# Reworking a minibinder against a cyanobacterial SLH domain-containing protein

## The starting design and how it sits

The starting design is a helical, 70-residue minibinder against an SLH domain-containing protein from Cyanobacteriota, possibly represented here by a single domain.

Target: MISRIRQVASTLCVVMVLQSTSAIVHAQTPATSSTPDAIQQVVSTGLMNNYADGQFHPERFISRAELASILVNAFGLDKRAAATQENLAEVQDVPASHWAFNNIQTVLKTGIMRGYRGNMFFPNQRVNRAEAFAIFAQAYGVYQFPDDTVAEILTPYPDAASIPTWARKSLATALNEGFVNIDAQGNIKPLQPITRGDMAYALSRYLTKQQQPGV

Starting binder: DDDYSEEEDDKFFRESMKKLEAIGEDNAEEFYNSLSEKERKRLLRLLQEMAEMFLSGFLQKLLEFMESQQ

This is the structural model for those sequences.
């Protein structure tokens, strides 16, 4: 059984892609490329917050619930969800008392994130880099490339073969848009858990594109 | 040749994920050893079917472990 929310959200994702202005960038300004600079930017703009101890904790892994919360905040997905059906998504493992309930409902209604068999969301489970960047690209809303272009984008990365088949198109988009931080060996590391620092990097890149449309 | 309804598979999957959570997602071998041979085959099939669409990182790791035991 396929969730109604996934079908509706796919339609909304297509609409948001058509409204993106980032595809026109030609001129260079130095992107915030280091994790410390990215962290400062996402904290100062309110896209991500420090913990109560005043520390960002860039090495901490992100749960699916935390990813949902970050994306709803960064992309204003609550406004996109308001344009969809008003029925609650059926989710077995996310009660209404869950701290991320509204954010999870929003990502399900917009189709930015999907549930699994048995109406499971897995709110407390870690998200790997392939999944997180694929979802990030869908929330950003850019056009997916044809297969030949996907293959060209992925070819330079030594570990591209480890990308799950379902993530290849969206991850190619995320790579092309500059959202993915690559390690010193040129590896994507798609199956490693995504960290808060990785999300700060992606969001910092997103902010740069918004501040300099057309360059 | 086992023939399970979607509802039976959904219930089995939810119960299996509750067991995995209780054992700990980092203890895939202990979880695997807690399953009968029939349950292992059933869960592997469900994970493989789900992987055609989307699979979360911990389910991807579980799938890879279970495939390595084949």

All structures and binding outcomes here are computed, with no experiment behind them.

The binder surrounds the target's Arg117 with salt bridges from Glu6, Asp10 and Glu49, and with the nonpolar side chains of Phe13 and Leu46. Its Phe13, Met17, Phe58 and Leu59 cover target Phe122, while Glu25 and Asp26 pair with target Arg126. The loop between binder helices 3 and 4 faces target Arg114, Tyr116 and Trp166.

Each trial makes replacements in the incumbent, the best binder so far, and is judged against it.

## Trial 1: p.Glu6Gln/p.Gly57Ser/p.Leu59Lys

Per the model, p.Glu6Gln/p.Gly57Ser/p.Leu59Lys probably lowers affinity sharply. In the incumbent, Glu6 pairs with target Arg117, the Gly57 backbone hydrogen-bonds to target Glu131, and Leu59 rests on target Phe122. The variant cannot be placed reliably. Losing an acid and putting a charge beside an aromatic ring are both plausible causes. The starting design stays.

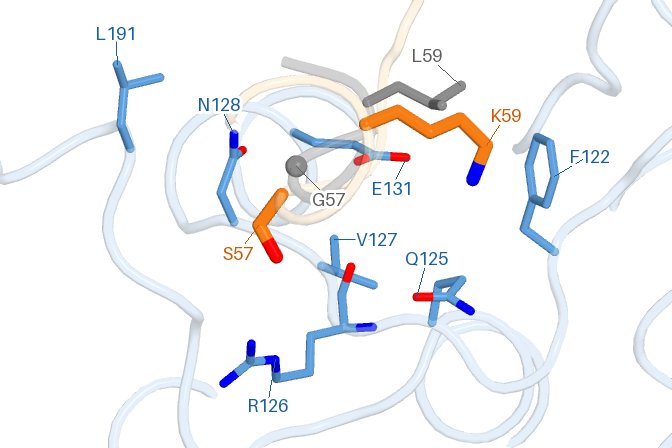
p.Gly57Ser/p.Leu59Lys laid onto the earlier pose near target Phe122 and Glu131, with old side chains gray, new ones orange and target residues blue. Throughout, dashed lines are the polar contacts of just the one model drawn; some don't hold up in repeat predictions, and the text doesn't count them.

## Trial 2: p.Ala51Gln/p.Leu55Ile

In the binder, p.Ala51Gln/p.Leu55Ile is expected to leave affinity about the same. Both original residues only graze the target. Gln51 finds no lasting partner, while Ile55 gains a backbone hydrogen bond with target Trp166. That bond brings no evident net benefit, and neither replacement is kept.

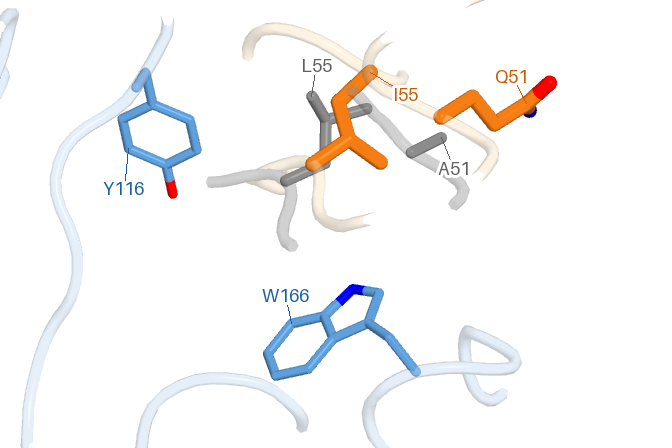
p.Ala51Gln/p.Leu55Ile beside target Tyr116 and Trp166.

## Trial 3: p.Met17Phe/p.Ser56Thr/p.Lys61Pro

Think of p.Met17Phe/p.Ser56Thr/p.Lys61Pro as roughly neutral for predicted binding. Phe17 keeps target Phe122 and adds Gln125, but Thr56 loses serine's backbone hydrogen bond to target Tyr116, and Pro61 gives up lysine's glancing contacts. Elsewhere, binder Leu55 gains target Arg114, while binder Arg14 and Gly57 lose target Gln92 and Glu131, respectively. Gains and losses may cancel, and the incumbent stays.

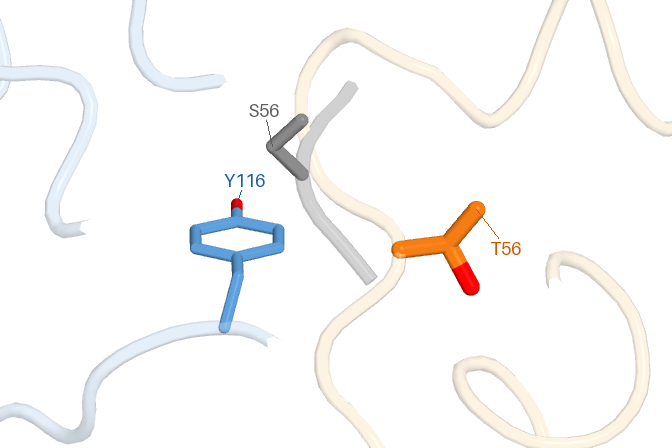
p.Ser56Thr beside target Tyr116, with the old binder laid onto the new pose.

## Trial 4: p.Glu25Gln/p.Leu46Trp

The computed effect of p.Glu25Gln/p.Leu46Trp on binding is strongly detrimental. Glutamine lacks the charge that pairs Glu25 with target Arg126, and tryptophan may be too bulky where Leu46, on helix 3, meets target Arg117. Either could explain why the variant has no dependable pose. It is dropped.

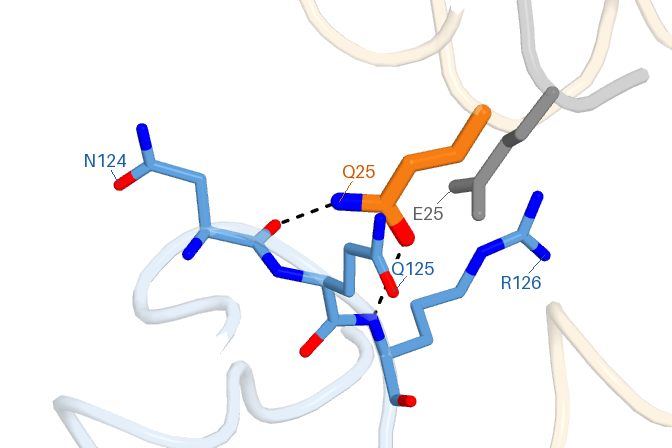
p.Glu25Gln near target Asn124, Gln125 and Arg126.

## Trial 5: p.Asp9Trp/p.Leu46Asp/p.Leu55Ser

The p.Asp9Trp/p.Leu46Asp/p.Leu55Ser variant's modelled grip is far looser than before. Asp9 and Leu55 lie at the fringe of the interface, whereas Leu46 leans directly on target Arg117. Making both leucines small and polar may cost packing at the interface or within the binder, but the new pose is too uncertain to tell. Nothing carries forward.

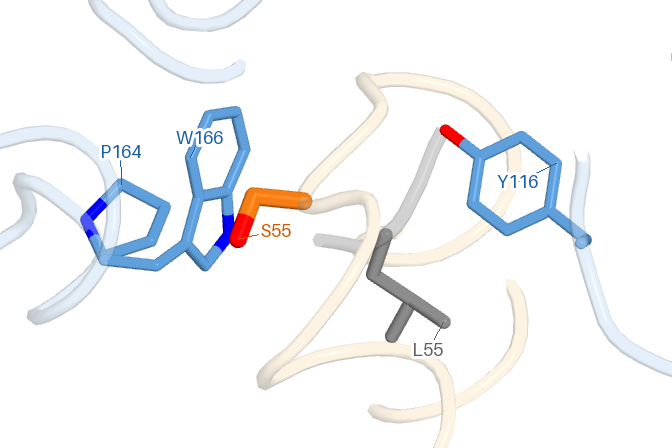
p.Leu55Ser laid onto the earlier pose near target Tyr116, Pro164 and Trp166.

## Trial 6: p.Asp10His

Per the model, p.Asp10His probably lowers affinity. Asp10, on helix 1, forms a salt bridge with target Arg117 and sits against target Gly118. With histidine, the binder has no convincing placement. This lone replacement suggests that a short acid suits the site better than a larger, mostly neutral ring. Asp10 stays.

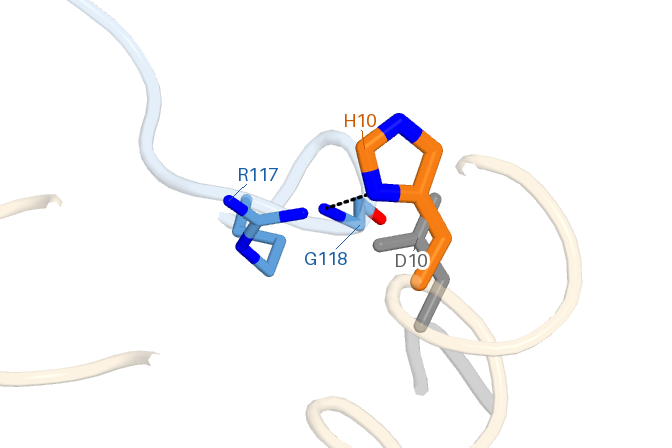
p.Asp10His beside target Arg117 and Gly118.

## Trial 7: p.Phe54Trp

p.Phe54Trp in the binder is expected to leave affinity essentially intact. Either ring at this loop position lies against target Arg114, Tyr116 and Trp166. Extra aromatic surface seems tolerated but unrewarded, so the incumbent stands.

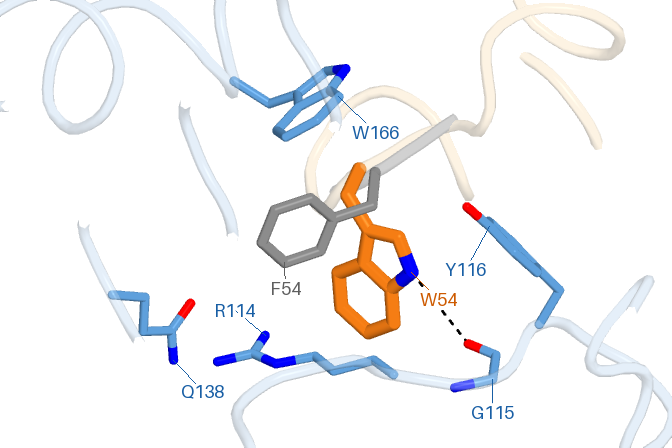
p.Phe54Trp among target Arg114, Tyr116 and Trp166.

## Trial 8: p.Phe54Trp/p.Ser56Arg/p.Phe58Ser

Think of p.Phe54Trp/p.Ser56Arg/p.Phe58Ser as a downgrade to predicted binding. Trp54 is neutral alone, so suspicion falls on its companions. Arginine may crowd the place where Ser56 meets target Tyr116, and Ser58 lacks the ring that covers target Phe122 and Gln125. No trustworthy pose distinguishes these explanations, and the variant is discarded.

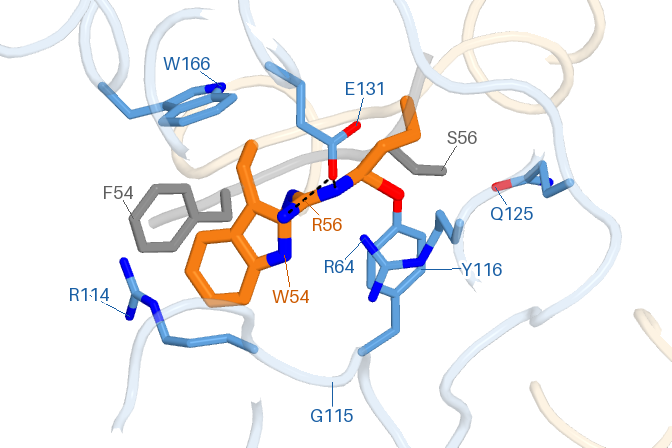
p.Phe54Trp/p.Ser56Arg near target Arg114, Tyr116, Glu131 and Trp166.

## Trial 9: p.Phe13Glu/p.Glu25Asn

The predicted effect of p.Phe13Glu/p.Glu25Asn on binding is severely detrimental. Phe13 spans target Arg117, Met120 and Phe122, a largely nonpolar contact that glutamate probably serves poorly. Asn25 also gives up the charge facing target Arg126. The variant's placement is unresolved, neither change can be blamed alone, and both are dropped.

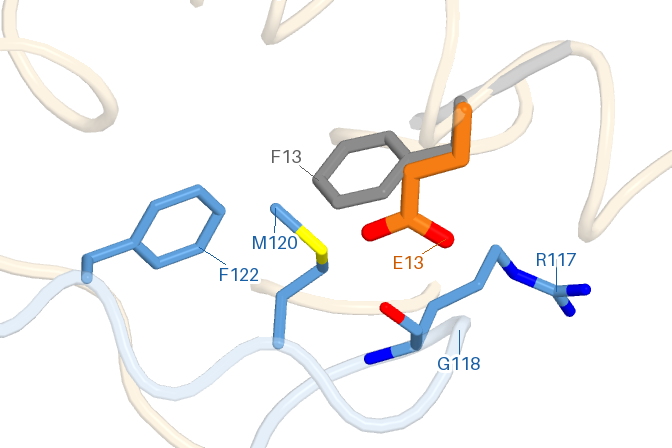
p.Phe13Glu laid onto the earlier pose near target Arg117, Met120 and Phe122.

## Trial 10: p.Arg14Asp

The p.Arg14Asp variant's computed grip is much looser than the incumbent's. Arg14 reaches from helix 1 to target Gln92, Gly118 and Met120, and hydrogen-bonds to the Gly118 backbone. The variant yields no credible pose, plausibly because aspartate is short, oppositely charged and unable to donate that bond. Even on an arginine-rich surface, another acid need not help. Arg14 stays.

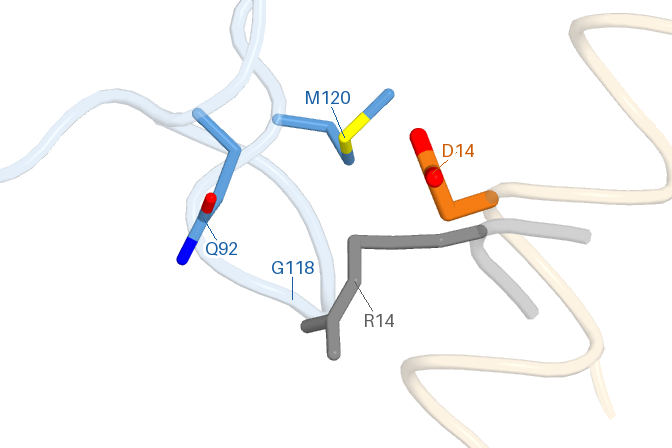
p.Arg14Asp beside target Gln92, Gly118 and Met120.

## Trial 11: p.Glu25Lys/p.Ser56Asp/p.Phe58Ile

Per the model, p.Glu25Lys/p.Ser56Asp/p.Phe58Ile probably lowers affinity greatly. The new contacts cannot be read reliably, but the old ones suggest reasons. Lys25 could repel target Arg126, Asp56 brings an acid to target Tyr116 near Glu131, and Ile58 removes aromatic contact with target Phe122. The starting design remains the incumbent.

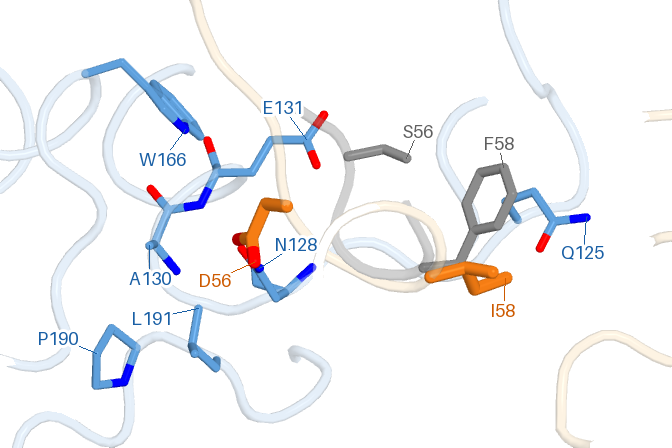
p.Ser56Asp/p.Phe58Ile laid onto the earlier pose near target Gln125, Glu131 and Trp166.

## Trial 12: p.Met53His/p.Ser56Pro

In the binder, p.Met53His/p.Ser56Pro is expected to raise affinity. Position 53 stays peripheral, with histidine just brushing target Trp166. Pro56 loses serine's backbone hydrogen bond to target Tyr116, but still lies against that residue and now reaches target Phe122. Proline may suit these aromatic neighbors and stiffen the loop, although this trial does not isolate it. The variant becomes the incumbent.

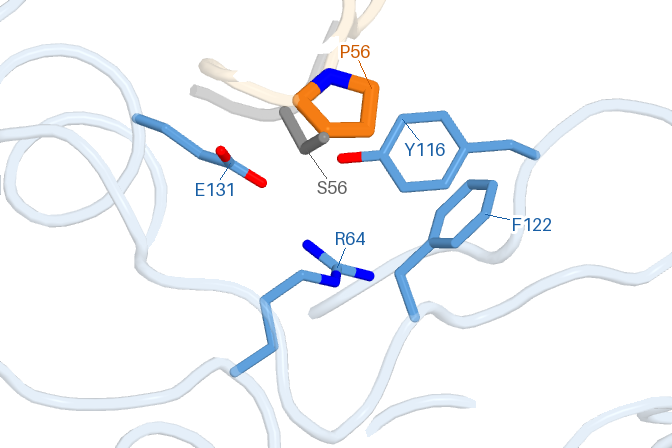
p.Ser56Pro near target Tyr116, Phe122 and Glu131.

## Trial 13: p.His53Ser/p.Phe54Pro/p.Pro56Thr

Think of p.His53Ser/p.Phe54Pro/p.Pro56Thr as a large upgrade to predicted binding. Ser53 only skims target Arg114. Pro54 gives up phenylalanine's contact with target Tyr116, keeps target Trp166 and gains a backbone hydrogen bond to Arg114. Thr56 leaves target Phe122 but stays against Tyr116, adding a backbone hydrogen bond to it and a hydrogen bond to target Glu131. Binder Leu59 also reaches Tyr116.

The loop may now hold its backbone in a more complementary shape. All three replacements enter the incumbent.

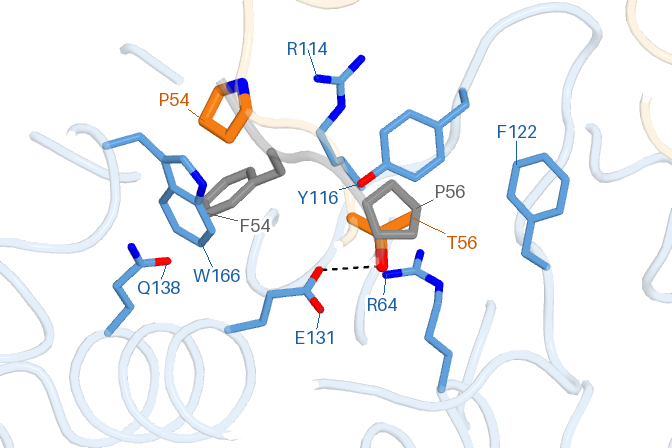
p.Phe54Pro/p.Pro56Thr among target Arg114, Tyr116, Glu131 and Trp166.

## Trial 14: p.Leu46Glu/p.Glu49Asp/p.Leu59Val

The modelled effect of p.Leu46Glu/p.Glu49Asp/p.Leu59Val on binding is heavily detrimental. Beside target Arg117, Glu46 replaces a nonpolar contact, and Asp49 may be too short to keep the salt bridge. Val59 has less reach toward target Tyr116 and Phe122. Without a settled pose these remain inferences, and the incumbent is unchanged.

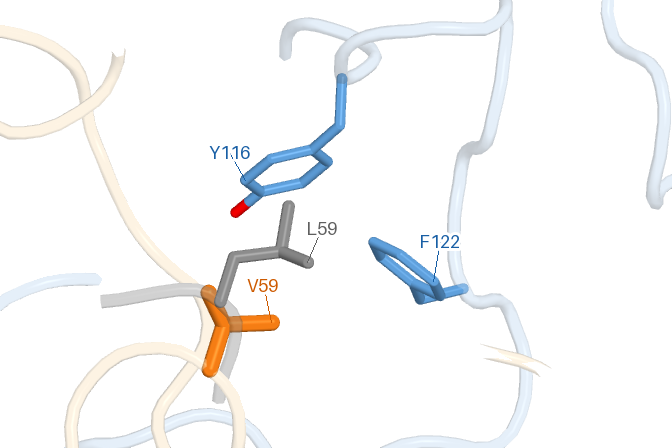
p.Leu59Val beside target Tyr116 and Phe122.

## Trial 15: p.Thr56Pro

The p.Thr56Pro variant's predicted grip is tighter than before. Proline stays against target Tyr116 but surrenders threonine's hydrogen bonds, and binder Leu59 loses Tyr116. Meanwhile, binder Glu25 and Asp26 regain salt bridges to target Arg126 that are present at the start but missing in the incumbent.

A stiffer loop may seat the whole binder better, though the local contacts alone do not explain the gain. The result also suggests that trial 13 owes its advance to position 53, 54 or both. Pro56 is kept.

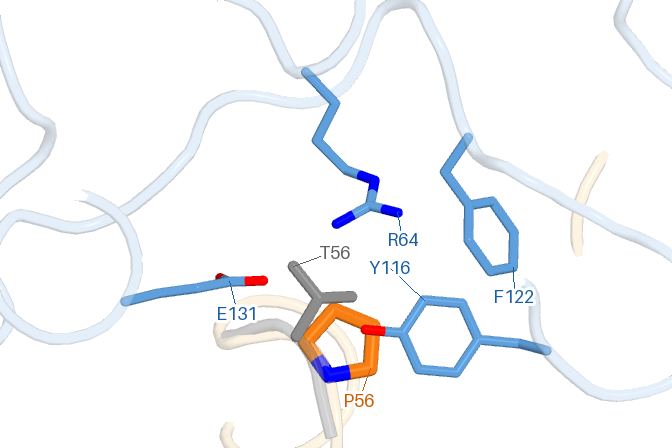
p.Thr56Pro near target Tyr116, Phe122 and Glu131.

## The resulting design: p.Met53Ser/p.Phe54Pro/p.Ser56Pro

The best design comes from trial 15. It has a confidently modelled interface and is predicted to bind far better than the start, with every replacement in one loop.

Final binder: DDDYSEEEDDKFFRESMKKLEAIGEDNAEEFYNSLSEKERKRLLRLLQEMAESPLPGFLQKLLEFMESQQ

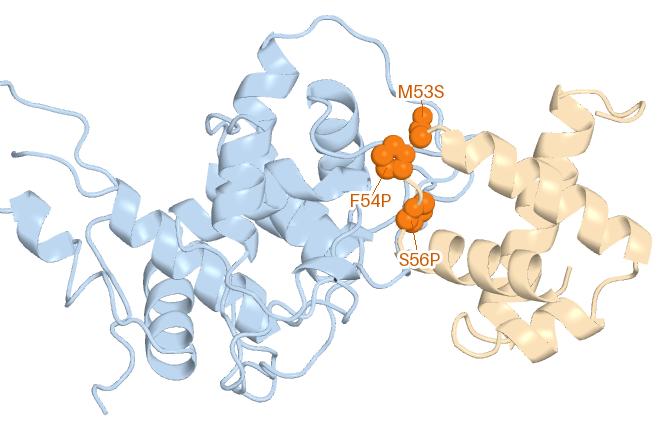
The final complex, with the target pale blue, the binder pale orange and the side chains of p.Met53Ser/p.Phe54Pro/p.Ser56Pro as orange spheres.

## What this target wants from a binder

The predictions favor surrounding target Arg117 with both charge and nonpolar surface: acids at binder positions 6, 10 and 49, alongside Phe13, Leu46 and Met50. They favor arginine at 14, long enough to hydrogen-bond to target Gly118, and a hydrophobic cover for target Phe122 from Phe13, Met17, Phe58 and Leu59. Binder acids at 25 and 26 meet target Arg126, and Glu21 hydrogen-bonds to target Asn124.

In the loop facing target Arg114, Tyr116 and Trp166, the favored combination is Ser53, Pro54 and Pro56. Backbone shape appears to matter more here than a larger ring or additional hydrogen bonds.

The clearest replacements to avoid are histidine at 10 and aspartate at 14, each unfavorable alone. The predictions also disfavor charged or polar residues at 13, 46, 58 and 59, and loss of the acid at 25, though that evidence comes only from combined replacements.